# Mutating a helical minibinder against a bacterial A/B barrel protein

The target is a bacterial stress-response A/B barrel domain-containing protein, and the sequence here may be just one domain of it. The binding site is a helical surface rich in acidic side chains.

Target sequence: MVEHIVLLKLKSDVTETQLETLSDALLGMADEISGIESITAGTNNSPEGKSQGYAYGFIVRFTDEAARDAYLPHPFHRQVAGEHIRPLVEDVLVFDYTVS

Starting minibinder, 93 residues: DELERRLLELAERGLSEAELEAVVDRMIANMSPAELKENRKVANRIAIFYTELQQQAEQQQQGGAAAVAYNARVANVARTFRRRITQQLQRLR

Every structure below is a computed model, and every binding outcome is a prediction drawn from those models, not a measurement.

At the start, helix 3 of the binder lies along the site. Its R40 and K41 form salt bridges with target D31 and E32, its N44 and I48 meet target D24, and its Q55 rests against target T17. Binder R79 and R82 reach from helix 4 to target D24, while the binder's terminal R93 pairs with target E37. Each design mutates the best sequence so far, called the working design, and is compared with it.

## I48V and R93L

The model predicts impaired binding for I48V with R93L. Binder I48 had packed against target D24, and R93 had paired with target E37. Valine is shorter and leucine is uncharged, so either loss could matter, but the mutant has no reliable pose to inspect.

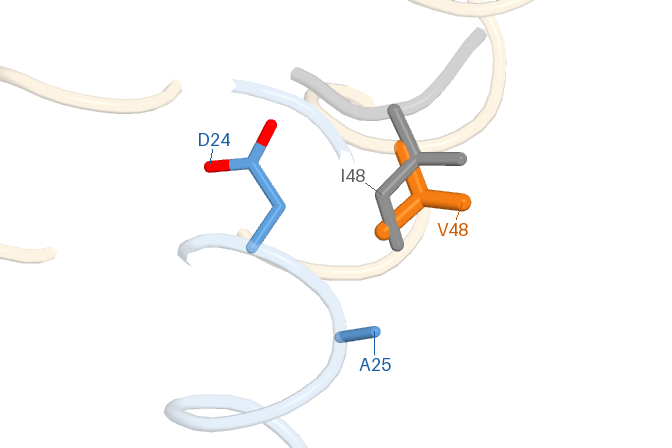
I48V beside target D24 and A25, with the old side chain gray, the new one orange and target residues blue. In every panel, a dashed line is a polar contact in that particular model; the discussion ignores those that don't recur across predictions.

## T51S and R83E

The T51S, R83E mutant is classed as strongly affinity-enhancing in the prediction. Binder T51 only grazed target T17, T21 and D24, whereas S51 sits against T21 and hydrogen-bonds to it. Shedding a methyl group may let the hydroxyl settle closer. Binder residue 83 goes from no steady contact to brushing target L27.

Elsewhere, binder R40, K41 and I48 gain packing against target D31, E32 and A25 respectively, though K41 loses its salt bridge. Neither mutation can take sole credit, and both enter the working design.

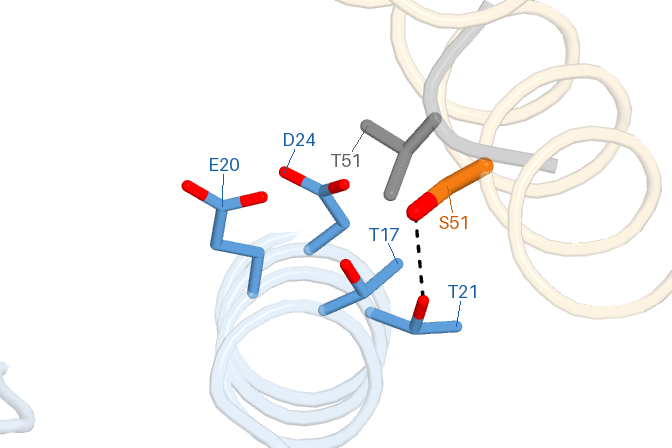
T51S among target T17, E20, T21 and D24.

## E52L and Q55G

The binder with E52L and Q55G is predicted to be much weaker than the working design. Binder E52 sat near the like-charged target E83, while Q55 lay against target T17 and Q18 and hydrogen-bonded to T21. Removing a possible repulsion looks helpful, yet the pair yields no trustworthy pose.

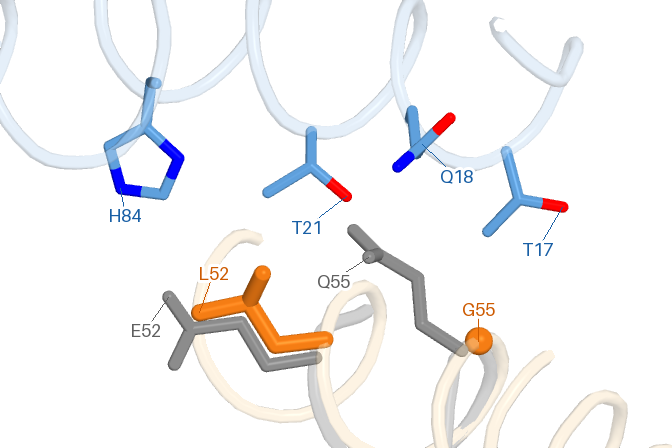
Q55G and E52L overlaid on the earlier pose, with target T17, Q18, T21 and H84.

## K37R and A47L

K37R with A47L is predicted to reduce affinity sharply. Binder residue 37 loses its faint touch on target D31, and L47 presses on target D24, which alanine only skimmed. Binder E52 gains a hydrogen bond to target H84, but S51 and Q54 lose theirs to target T21 and T17. The larger leucine may nudge the helix out of position.

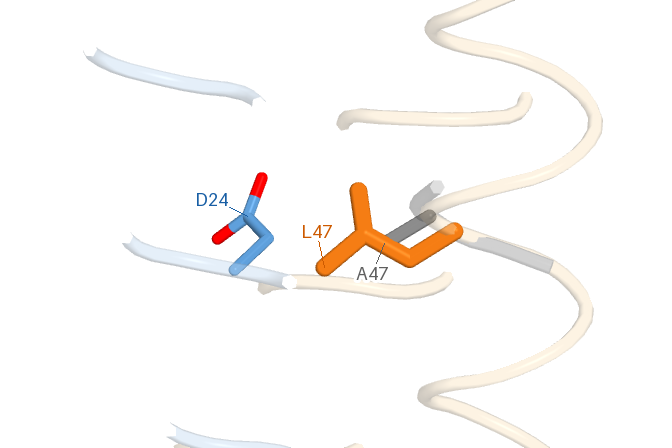
A47L next to target D24.

## K41N and Q54G

For K41N with Q54G, the model gives severely impaired binding. Binder K41 had lain across target D31 and E32, and Q54 had packed and hydrogen-bonded at target T17. The shorter replacements probably cannot reach those partners, although the mutant's placement is uncertain.

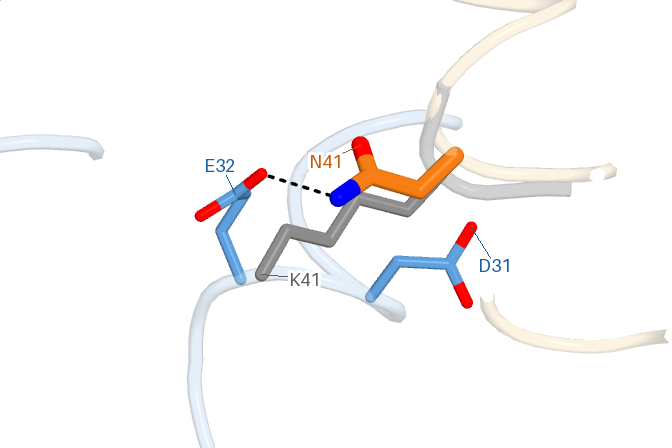
K41N with target D31 and E32.

## N44H and S51R

The prediction marks N44H with S51R as strongly affinity-reducing. Binder N44 had hydrogen-bonded to the backbone of target D24, and S51 to target T21. No dependable pose emerges, perhaps because such close polar contacts leave little room for bigger side chains.

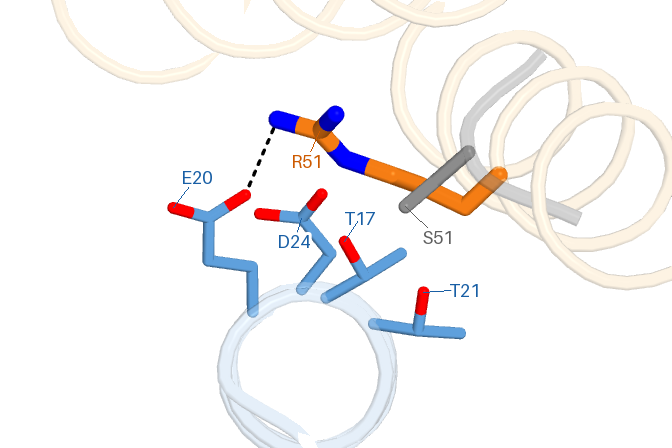
S51R among target T17, E20, T21 and D24.

## K37I and Q55G

With K37I and Q55G, the binder is predicted to be stronger than the working design. Binder I37 grazes target D31, as lysine did. G55 gives up glutamine's packing and hydrogen bond for a light touch on target T17, and binder R40 loses packing on target D31 while keeping its salt bridge. The contacts do not explain the gain. Both mutations join the working design.

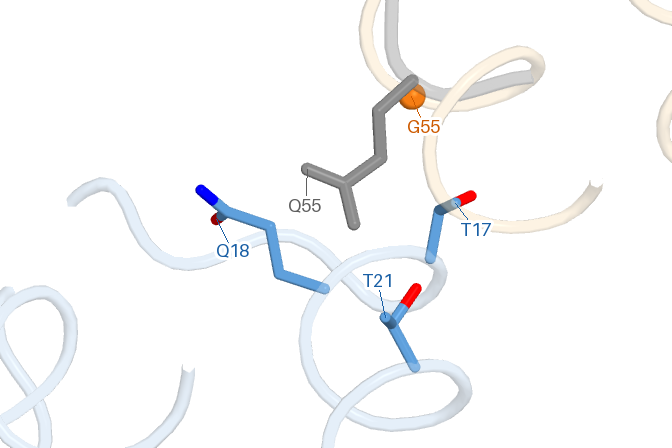
Q55G near target T17, Q18 and T21.

## A47H and G55H

Compared with the updated working design, A47H with G55H is expected to lower affinity greatly. Binder A47 and G55 made only glancing contact with target D24 and T17. Histidine rings may crowd the interface, but there is no firm pose to confirm it.

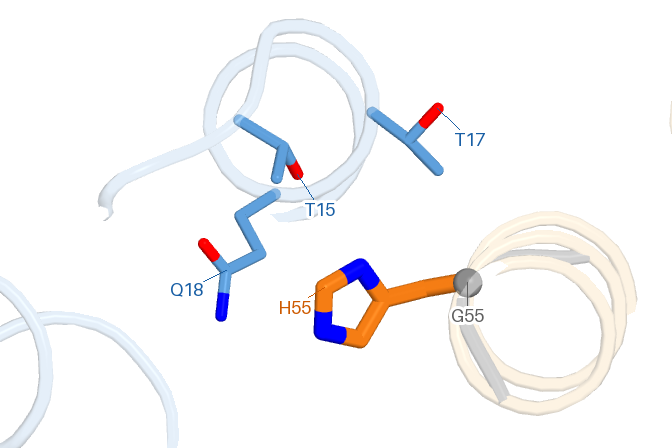
G55H overlaid on the earlier pose, with target T15, T17 and Q18.

## K41H and E52L

Modelled binding is badly impaired by K41H with E52L. Binder K41 had packed against target D31 and E32, and E52 against target H84; the mutant cannot be placed reliably. Histidine is shorter than lysine and mostly neutral, a plausible mismatch for acidic partners. E52L has now featured in losses alongside different mutations, which makes it suspect too.

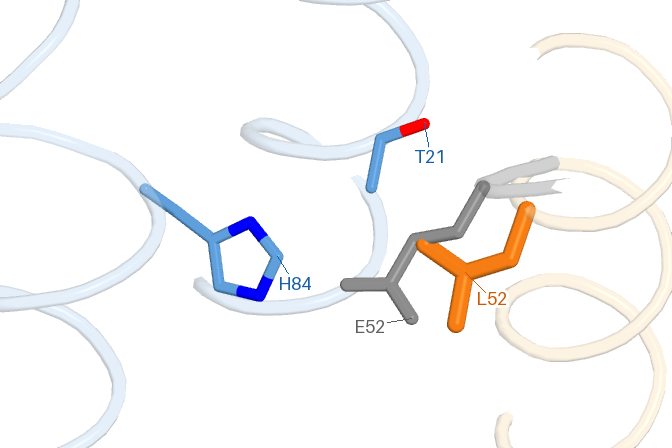
E52L beside target T21 and H84.

## R40H and N44H

The R40H, N44H mutant is computed to be strongly affinity-reducing. It replaces both the arginine that pairs with target D31 and the asparagine that bonds to the backbone of target D24. Histidine probably mimics neither well, though the new contacts are unresolved.

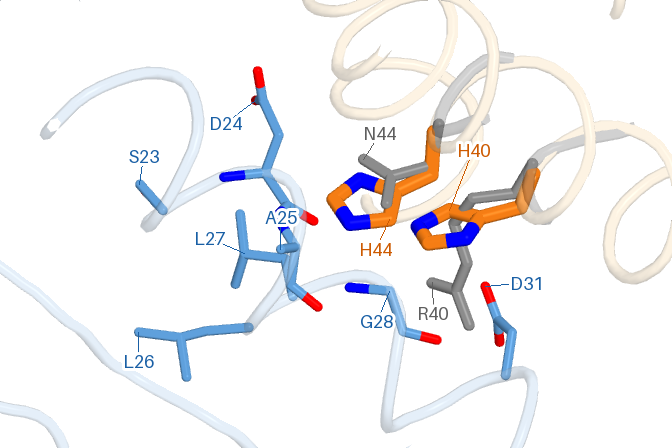
N44H and R40H overlaid on the earlier pose, with target S23 through G28 and D31.

## K41R and S51V

The binder carrying K41R and S51V is predicted to be far weaker. Arginine keeps the charge of binder K41 beside target D31 and E32, but changes its shape. Valine lacks the hydroxyl that S51 offers target T21 and is branched like the original threonine. Without a credible pose, the effects cannot be separated.

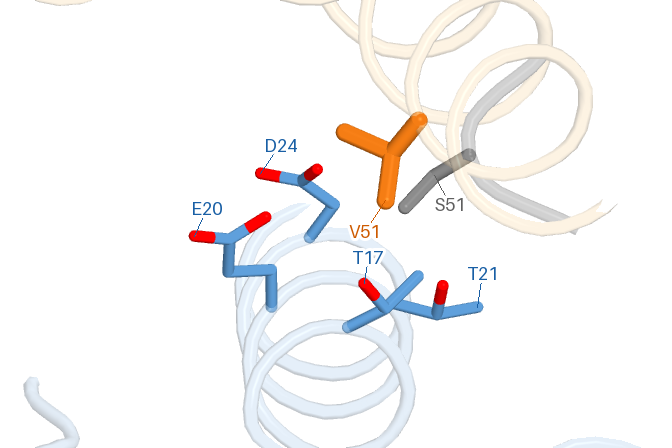
S51V with target T17, E20, T21 and D24.

## E38R and S51V

E38R with S51V is predicted to cut affinity steeply. Again the binder's placement is uncertain. Since binder E38 had no steady target contact, losing serine's hydrogen bond to target T21 is the simpler explanation, although the charge reversal could also contribute.

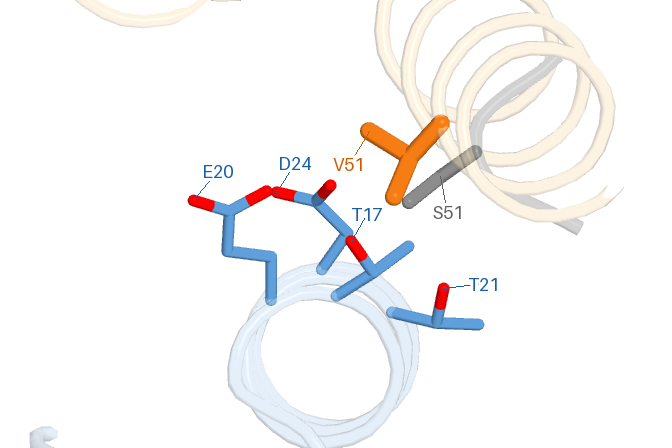
S51V and neighboring target residues T17, E20, T21 and D24.

## K41R and E52I

The model returns much poorer binding for K41R with E52I. The mutations alter the binder side chains lying against target D31, E32 and H84, and no convincing pose results. Like leucine, isoleucine removes the charge near target E83 with no sign of benefit, though K41R clouds the comparison.

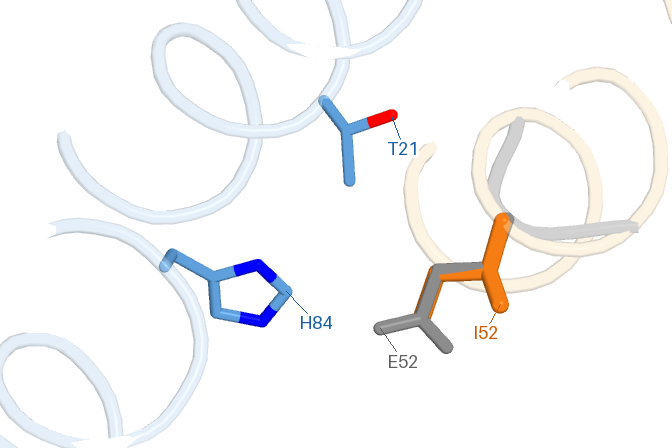
E52I overlaid on the earlier pose, with target T21 and H84.

## K41Y and E83W

The prediction classes K41Y with E83W as strongly affinity-reducing. The binder's own E83 had no steady target contact, while K41 lay against target D31 and E32. A neutral aromatic ring may suit that acidic patch poorly, but the model cannot place this mutant with confidence.

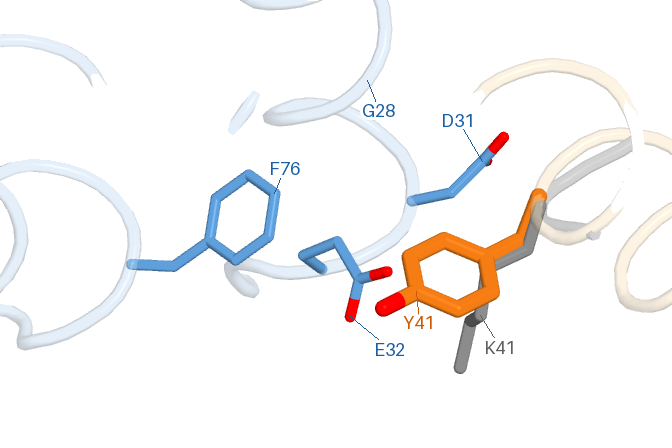
K41Y overlaid on the earlier pose, with target G28, D31, E32 and F76.

## R40Q and K41R

With R40Q and K41R, the binder is expected to be much weaker than the working design. Glutamine cannot form the salt bridge that binder R40 made with target D31, and arginine may not reproduce lysine's fit on target D31 and E32. The pose is too uncertain to say more.

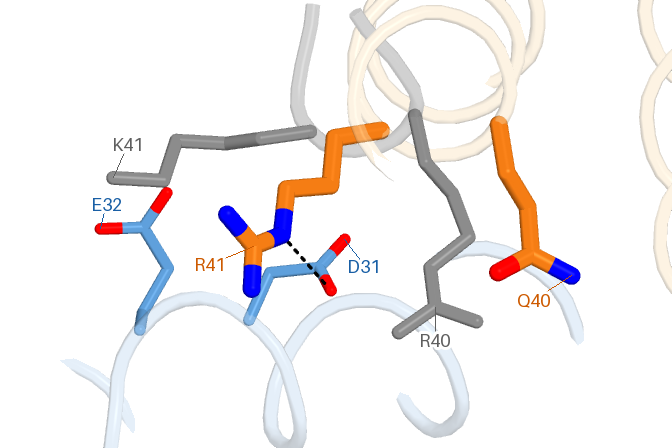
K41R and R40Q beside target D31 and E32.

## I48N and R79H

I48N with R79H is predicted to reduce affinity greatly. Binder I48 had covered target D24 and A25, and R79 had both packed against and paired with D24. Removing hydrophobic surface and positive charge together probably undermines this patch, and no reliable pose remains.

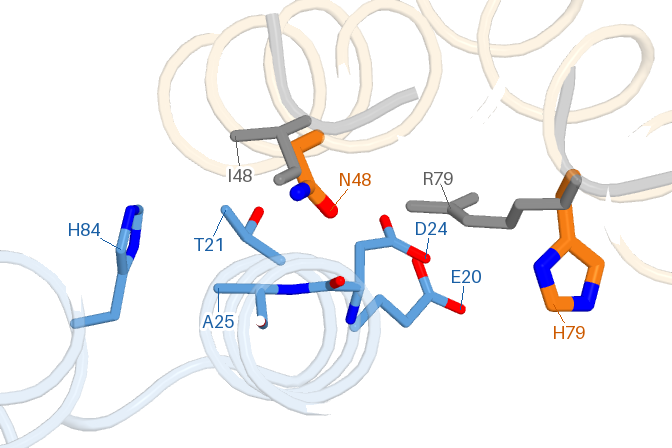
I48N and R79H overlaid on the earlier pose, with target E20, T21, D24, A25 and H84.

## K41R and I48R

For K41R with I48R, modelled binding is severely impaired. Yet binder R41 keeps lysine's packing and adds a salt bridge to target E32. R48 stays against target A25, pairs with target E83 and hydrogen-bonds to target H84. Isoleucine's lost packing on target D24, or the cost of burying charge, might outweigh these gains; the contacts alone do not explain the drop.

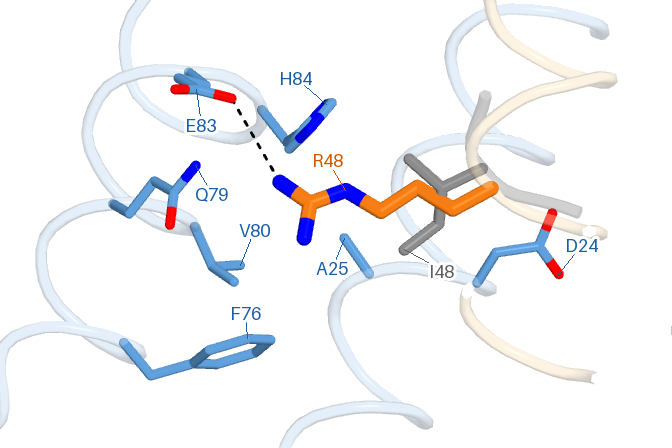
I48R among target D24, A25, F76, Q79, V80, E83 and H84.

## Q54A and E83L

The Q54A, E83L mutant is strongly affinity-reducing in the model. Binder A54 loses glutamine's hydrogen bond and packing at target T17, and binder E58 stops packing there too. Binder E52 no longer sits near target E83, with no net benefit. Binder residue 83 has no steady contact before or after, so the loosened hold on T17 is the likelier cause.

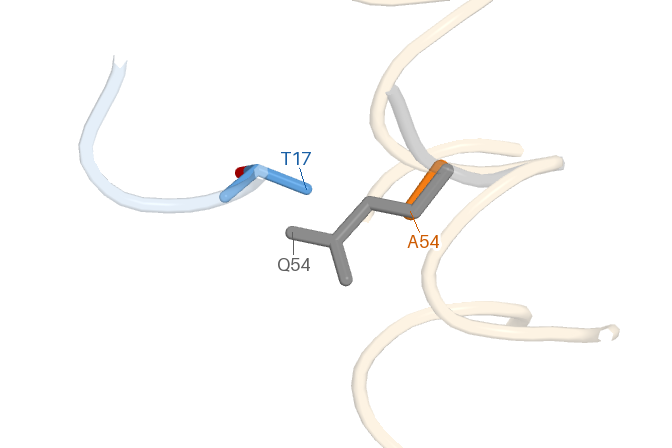
Q54A next to target T17.

## The resulting design

The best design carries T51S, R83E, K37I and Q55G. It is predicted to bind far better than the start, with a confidently modelled interface.

Final sequence: DELERRLLELAERGLSEAELEAVVDRMIANMSPAELIENRKVANRIAIFYSELQGQAEQQQQGGAAAVAYNARVANVARTFRERITQQLQRLR

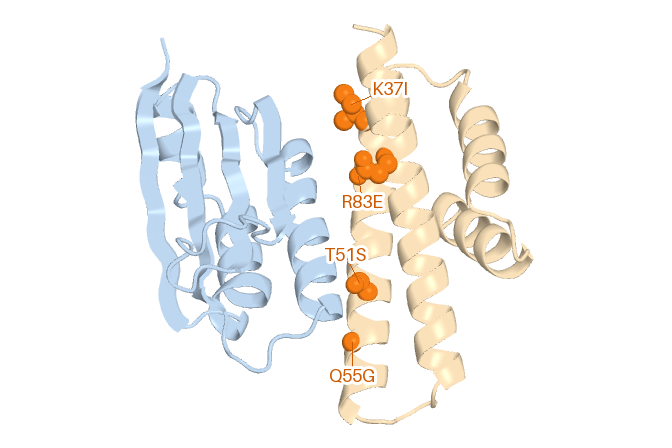
The final complex, with the target pale blue, the binder pale orange and side chains that differ from the start as orange spheres.

## What this target wants from a binder

The predictions favor a helix that matches the site's acidic patch with positive charge and its threonines with hydrogen bonds. Because mutations came in pairs, preferences at single positions are inferences.

At the acidic patch, the favored design pairs binder R40 with target D31 and binder R45 with target E32, while K41 lies across both. Lysine looks safest there, since every design replacing it, even with arginine, fares much worse. In the middle, target D24 takes a backbone hydrogen bond from binder N44, packing from the hydrophobic I48, and salt bridges from R79 and R82.

Farther along, the predictions favor a small hydroxyl side chain, binder S51, at target T21, and the longer polar Q54 and E58 at target T17. Binder E52 seems worth keeping against target H84 despite the nearby like charge.

The models argue against bulk at binder positions 47 and 51, hydrophobic replacements at 52, polar or charged ones at 48, and shortening 54. Extra salt bridges alone do not guarantee better predicted binding.